Researcher: The target is a DUF6894 domain-containing protein from the Rhizobium/Agrobacterium group.

Target sequence: MTRYFFHISQSGQTVLDHEGDEFASLDDARTNAVKAVRELVAAKIKSGLIILNEHMEVRDEADALRLIISFHEVIEGQLKR

Starting minibinder: MSEEREKELEELAKKFIEKIKEKGGLGGSRIAMQLKSFDRELEKMSIEELEFILELLEKIDVSKFSFSQQYKYEMLVAMTKHTLEEKKAEAQ

Computed backbone of the complex, before any changes:
């Protein structure tokens, strides 16, 4: 189990995840991050908020950047066709 | 609305803000779960109660909120407004 931190970056500012969560693999952490981004995007759309240039950054305990999930790219993946 | 219920809503608004201001606060993956918890509480409220709690939330001095706190606050206020609008639409 490895602890990963799921920060939100928005226009150069960051919502820090101080606790993190444990996953068996980076692939499991990626699945969690994509799910979280989808939930946040859905909540923003439902509530009439604008989705800015936002990303979820997944970092490990050494603060190394392991993944970046773009909110806009997740949305674009649902809009094709 | 009763004075007792007003006090309950005042305490709930304070609880929401305390959660937003917690230094250890939930990260991005857990913000969605916290928002669902807020949403469940808001969905239980009447139009009058939602108007009351929205007014309380909007009176909060946010000038010293961190970026993280402002991010969460904006979502809470937007959710409260949305729930109120939905309930008003259902009543017509």
């Amino acid at each position: 189990m490895t602890r990963y931190f799921f920060h939100i970056s928005q226009s150069g500012q960051t919502v820090l995840d101080h606790e993190g969560d444990e996953f068996a693999s980076l692939d499991d952490a990626r699945t969690n991050a994509v799910k979280a981004v989808r939930e946040l995007v859905a909540a923003k759309i439902k509530s009439g908020l604008i989705i800015l240039n936002e990303h979820m950054e997944v970092r490990d305990e050494a603060d190394a950047l392991r993944l970046i999930i773009s909110f806009h790219e997740v949305i674009e993946g649902q809009l094709k066709r | 609305m009763s004075e007792e219920r007003e006090k309950e809503l005042e305490e709930l608004a304070k609880k929401f803000i305390e959660k937003i201001k917690e230094k250890g606060g939930l990260g991005g993956s857990r913000i969605a779960m916290q928002l669902k918890s807020f949403d469940r509480e808001l969905e239980k409220m009447s139009i009058e109660e939602l108007e009351f709690i929205l007014e309380l939330l909007e009176k909060i001095d946010v000038s010293k909120f961190s970026f993280s706190q402002q991010y969460k606050y904006e979502m809470l206020v937007a959710m409260t407004k949305h729930t109120l609008e939905e309930k008003k639409a259902e009543a017509q």

Modeller: All structures and binding outcomes here are computer predictions, not measurements.

Researcher: The first round is Y71V. The binder's Y71, on helix 4, lies against target I8, Q10, V15 and K44, and hydrogen-bonds to K44 and E54. What happens?

Modeller: Predicted binding is far weaker. Valine makes no lasting contact, and new salt bridges from binder D39 and E43 to target K46 do not compensate. It is probably too short to replace the ring and its hydroxyl.

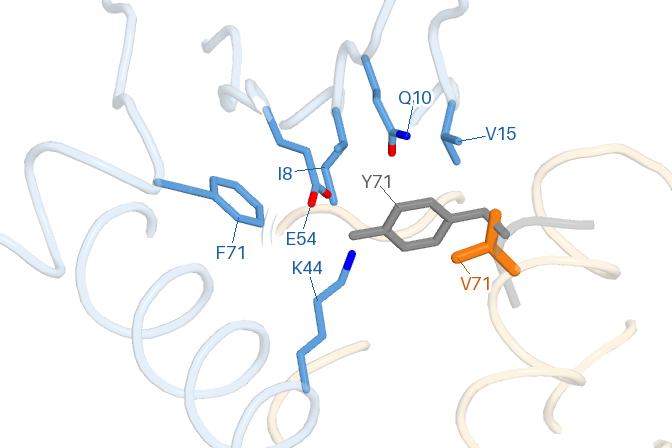
Y71V, with the old side chain gray, the new one orange, and target residues including I8, V15, K44 and E54 blue. Only one of the repeated predictions is pictured each time, with dashes for its possible hydrogen bonds; the discussion ignores those that don't recur across predictions.

Researcher: What about H82N? This helix 4 histidine touches target K46 and S47 and hydrogen-bonds to the K46 backbone.

Modeller: It scores about level with the start, which remains the running best. Asparagine touches both residues without the hydrogen bond, suggesting that bond contributes little.

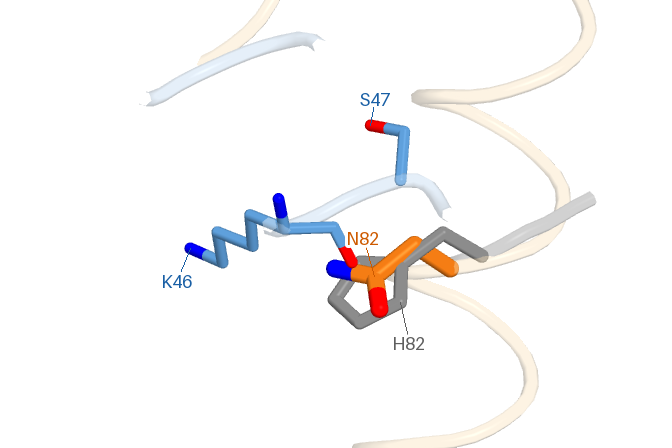
H82N beside target K46 and S47.

Researcher: On helix 2, I31L changes a residue that rests against target L40. How does it fare?

Modeller: Predicted binding is stronger, and this becomes the running best. The leucine only grazes target I8, but binder A32 shifts from target E39 to A36, binder S29 hydrogen-bonds to target N32, and binder D39 pairs with target K46. The benefit may come from how the whole helix settles.

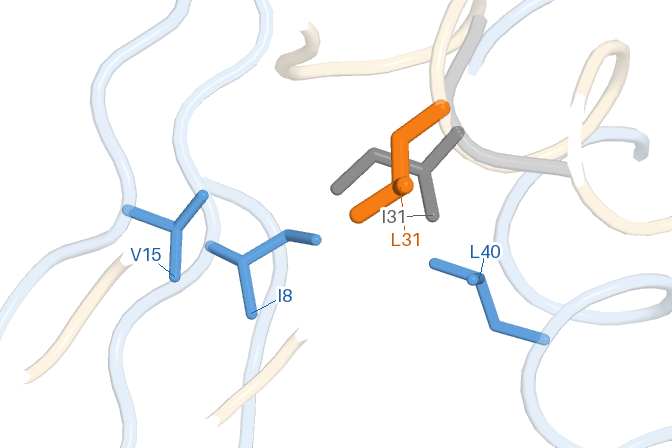
I31L near target I8, V15 and L40.

Researcher: Next is R30K+M75W. Binder R30, on helix 2, forms salt bridges with target E19 and D21 and hydrogen-bonds to the G20 backbone. Binder M75, on helix 4, contacts target L40 and K44.

Modeller: The pair is expected to hurt. Lysine keeps only the E19 bridge. Tryptophan reaches target L40, A43, K44 and L49, while binder Y71 loses its packing against K44. Lost polar contacts or crowding by the large ring could be responsible.

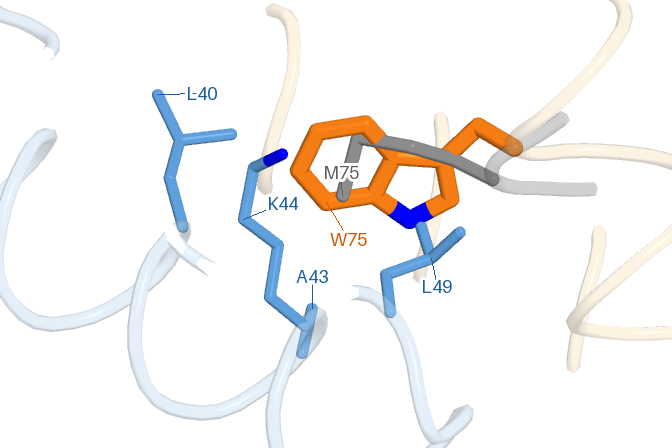
M75W among target L40, A43, K44 and L49.

Researcher: And F67L+A78L, both on helix 4? The phenylalanine spans target Q10, Q13, T14 and V15, and the alanine meets target L49.

Modeller: This scores far below the running best. The binder cannot be placed on the target with confidence, so there are no contacts to explain the drop or separate the edits.

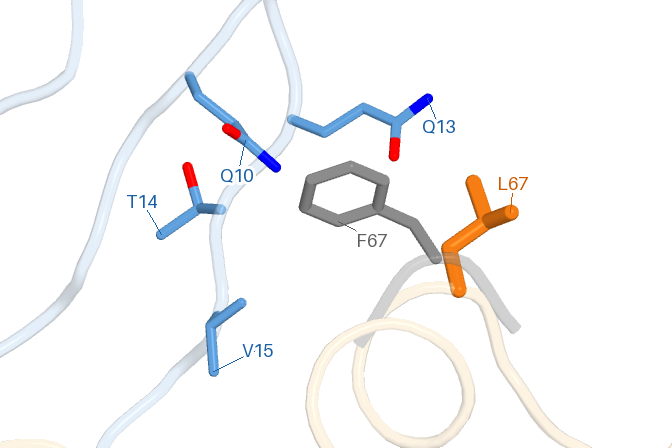
F67L with target Q10, Q13, T14 and V15.

Researcher: What does A78G do, removing the methyl group that meets target L49?

Modeller: It weakens predicted binding. Glycine loses L49 and only brushes target S47, while binder M75 and H82 lose target L40 and S47 respectively. Binder M79 gains a backbone hydrogen bond to S47, but that probably cannot offset poorer packing and glycine's tendency to loosen helices.

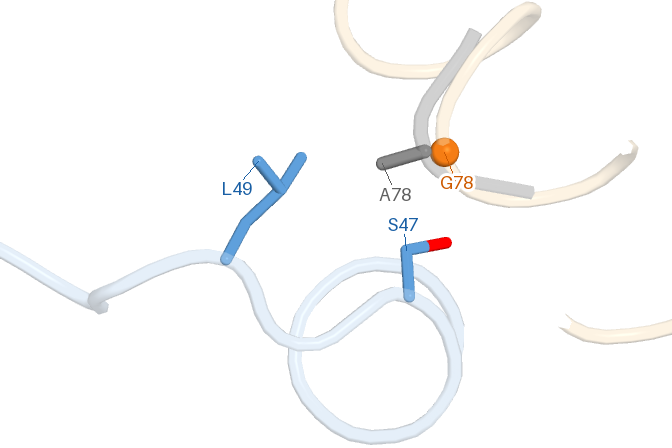
A78G near target S47 and L49.

Researcher: E85S changes a helix 4 residue with no lasting target contact. Does it matter?

Modeller: Predicted binding is essentially unchanged. Serine also stays clear of the target, which likely explains why. Binder M75 loses its contact with target L40 at no evident cost.

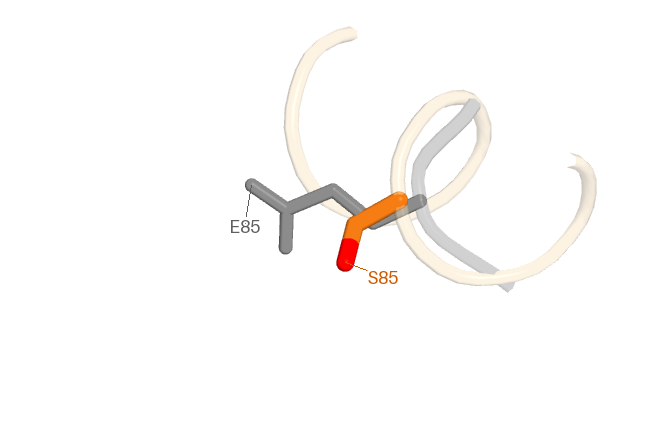
E85S, with no target residue near enough to show.

Researcher: Take Y71W+H82E. In the running best, the tyrosine contacts target I8, Q10, V15 and K44 and hydrogen-bonds to E54. The histidine still meets target K46 and S47.

Modeller: Together they are expected to hurt badly. Tryptophan keeps I8, V15 and the E54 bond but loses Q10 and K44. Glutamate touches K46 and S47 without the backbone bond. Since asparagine loses that bond harmlessly, a poorly fitting tryptophan is plausible, though the new negative charge could also matter.

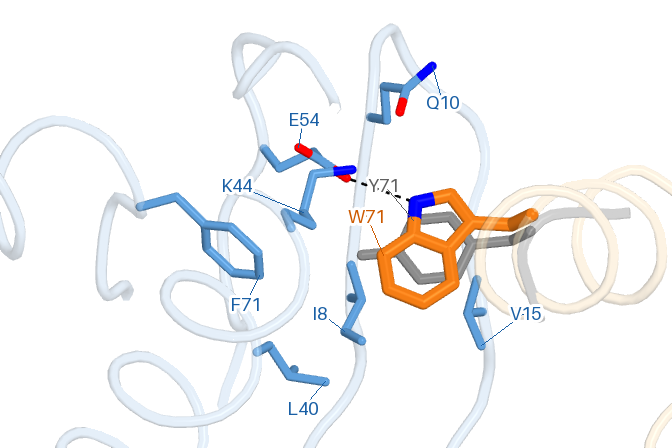
Y71W amid target residues including I8, Q10, V15, K44 and E54.

Researcher: How about M75L, where methionine lies against target L40 and K44?

Modeller: It roughly ties with the running best and is not kept. Leucine contacts target K44 and L49, binder L31 picks up target L40, and binder Y71 hydrogen-bonds to K44. The hydrophobic packing seems simply to be redistributed.

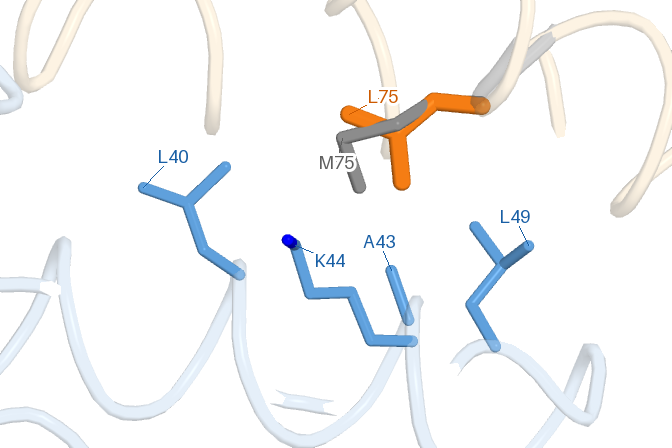
M75L among target L40, A43, K44 and L49.

Researcher: K23P+S29L alters a loop lysine with no lasting target contact and the helix 2 serine that hydrogen-bonds to target N32. What is the outcome?

Modeller: The pair scores above the running best and replaces it, with I31L retained. The new leucine nestles against target F6, D21, F23 and N32, while proline makes no steady contact. Covering those aromatic rings is a likely benefit, but proline might also stiffen the loop, so neither edit can take sole credit.

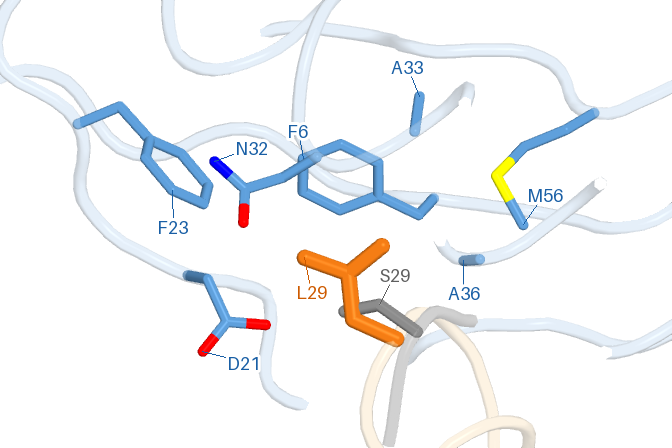
S29L facing target residues including F6, D21, F23 and N32.

Researcher: Now L31I+H82Y. The leucine lightly touches target I8 and V15, and the histidine has its K46 backbone bond and contacts with target K46 and S47.

Modeller: Predicted binding is weaker. Isoleucine skims target I8, V15 and L40, and tyrosine keeps the packing but not the bond. Undoing I31L is a reasonable suspect, as leucine generally suits helices better, but this round alone cannot tell.

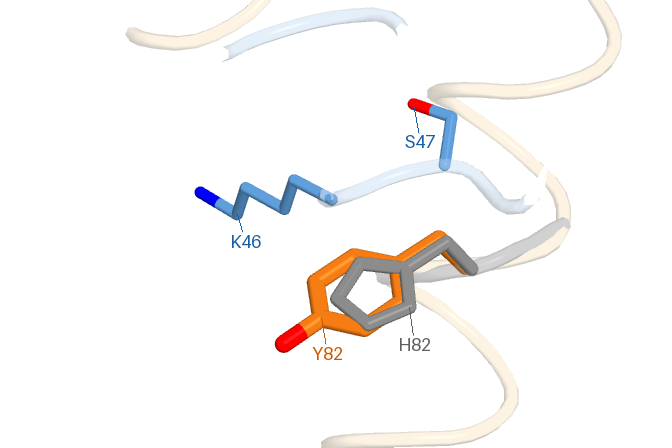
H82Y beside target K46 and S47.

Researcher: On helix 2, binder K36 lies against target E39 and forms a salt bridge with it. What about K36R?

Modeller: There is no appreciable change, so lysine stays. Arginine preserves the salt bridge without the packing, suggesting either positive side chain serves.

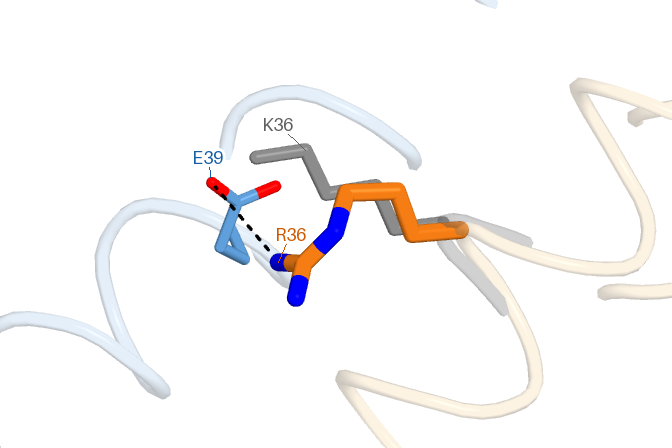
K36R opposite target E39.

Researcher: And K15R+H82Y? The helix 1 lysine has no steady target contact, and the histidine meets target K46 and S47 as before.

Modeller: The result is on a par with the running best, and neither edit is kept. Arginine stays off the target, and tyrosine again packs without the hydrogen bond. This apparent tolerance points to L31I as the cost in L31I+H82Y.

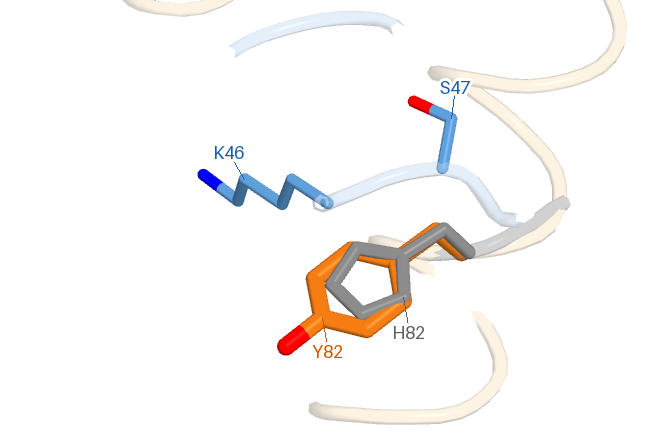
H82Y with target K46 and S47.

Researcher: K36R+F67L changes the lysine paired with target E39 and the ring spanning target Q10, Q13, T14 and V15. How does that score?

Modeller: Below the running best. Arginine keeps its bridge, but leucine only grazes T14. Nearby contacts rearrange, with binder S68 losing target V15 and binder Y71 losing target Q10. Because K36R alone is neutral, F67L is the likely cause: leucine seems unable to cover the surface that the flat ring does.

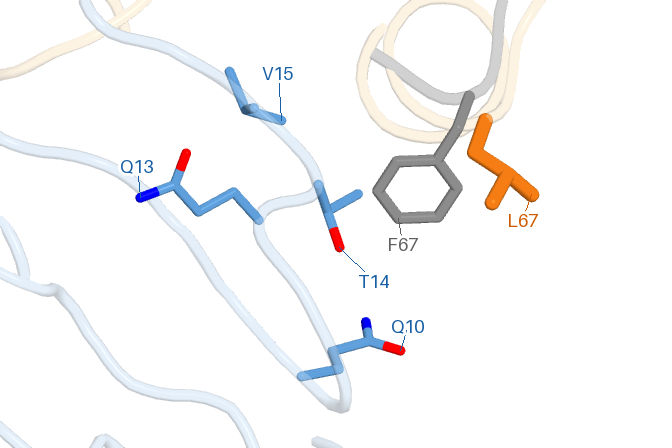
F67L alongside target Q10, Q13, T14 and V15.

Researcher: What of L26D, at a loop leucine that just brushes target V15?

Modeller: It is expected to hurt. Aspartate has no lasting contact, and target L40 passes from binder M75 to binder L31. These small changes explain little, though a charge here might unsettle the loop.

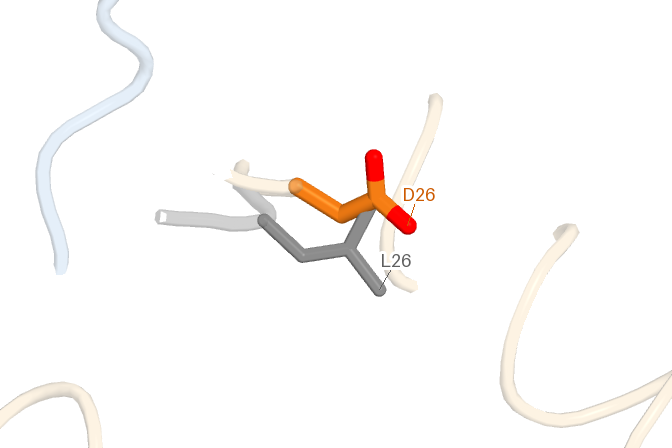
L26D, with no target residue close enough to draw.

Researcher: Consider R30K+M75L. The arginine engages target E19, D21 and the G20 backbone, and the methionine contacts target L40 and K44.

Modeller: Predicted binding holds steady, and the running best stands. This time lysine keeps all of arginine's contacts, while leucine again meets target K44 and L49. Lysine can evidently fit, which casts suspicion on tryptophan in R30K+M75W, although the surrounding design differs.

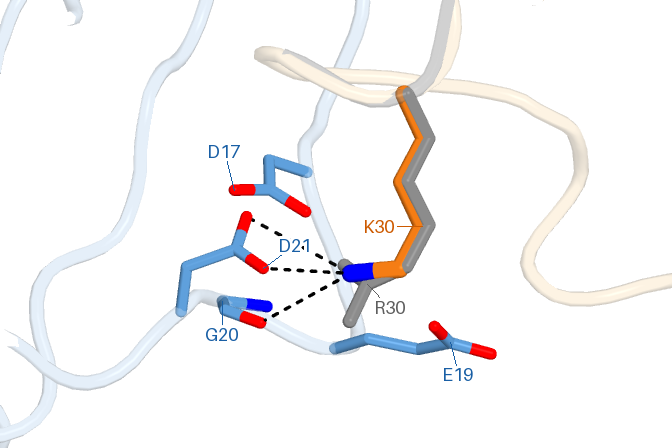
R30K near target D17, E19, G20 and D21.

Researcher: How does A78G fare with K23P+S29L in place? The alanine still rests on target L49.

Modeller: It scores below the running best here too. Glycine gives up L49 for a faint touch on target S47, and binder M75, M79 and H82 change contacts as before. The repeat supports a role for alanine's methyl group in packing or helix stability.

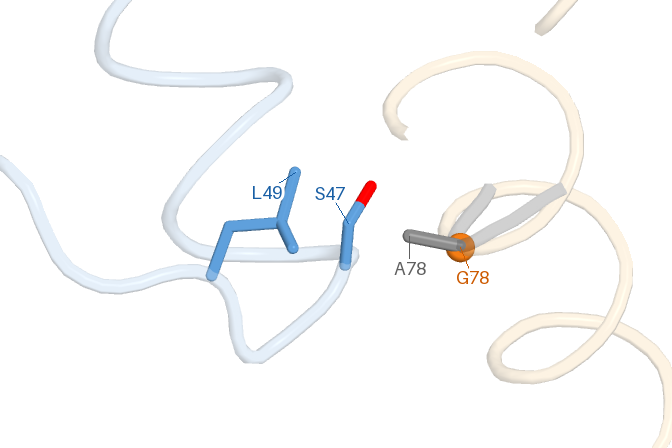
A78G beside target S47 and L49.

Researcher: Which design is best overall?

Modeller: The one carrying K23P+S29L+I31L. Its predicted binding is far stronger than the start's, and its interface is modelled with confidence.

Final sequence: MSEEREKELEELAKKFIEKIKEPGGLGGLRLAMQLKSFDRELEKMSIEELEFILELLEKIDVSKFSFSQQYKYEMLVAMTKHTLEEKKAEAQ

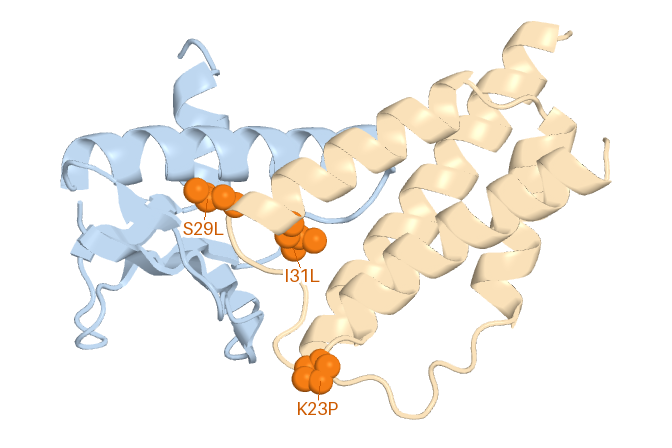
The whole final complex, with the target pale blue, the binder pale orange, and the side chains of K23P+S29L+I31L as orange spheres.

Researcher: So what does this target want from a binder?

Modeller: The predictions favor an interface carried by helices 2 and 4. Just before helix 2, binder G28 makes a backbone hydrogen bond with target F6. Leucine at binder position 29, alongside proline at 23, covers target F6 and F23, and leucine is preferred to isoleucine at 31. Charges complement the target: arginine at binder 30, or possibly lysine, faces target E19 and D21, and either serves at 36 opposite target E39. The binder's acidic D39 and E43 meet target K46.

On helix 4, the predictions favor phenylalanine at 67 across target Q10 and Q13 to V15, and tyrosine at 71, combining ring packing with a hydrogen bond to target E54. Binder position 75 takes methionine or leucine against target K44, and 78 suits alanine against target L49. Binder positions 82 and 85 look more forgiving.

They argue against shrinking the binder's aromatic residues at 67 and 71, and against glycine at 78 or aspartate at 26. Extra bulk, as tryptophan at 71 or 75 or leucine at 78, also looks risky, though each appears only alongside another edit.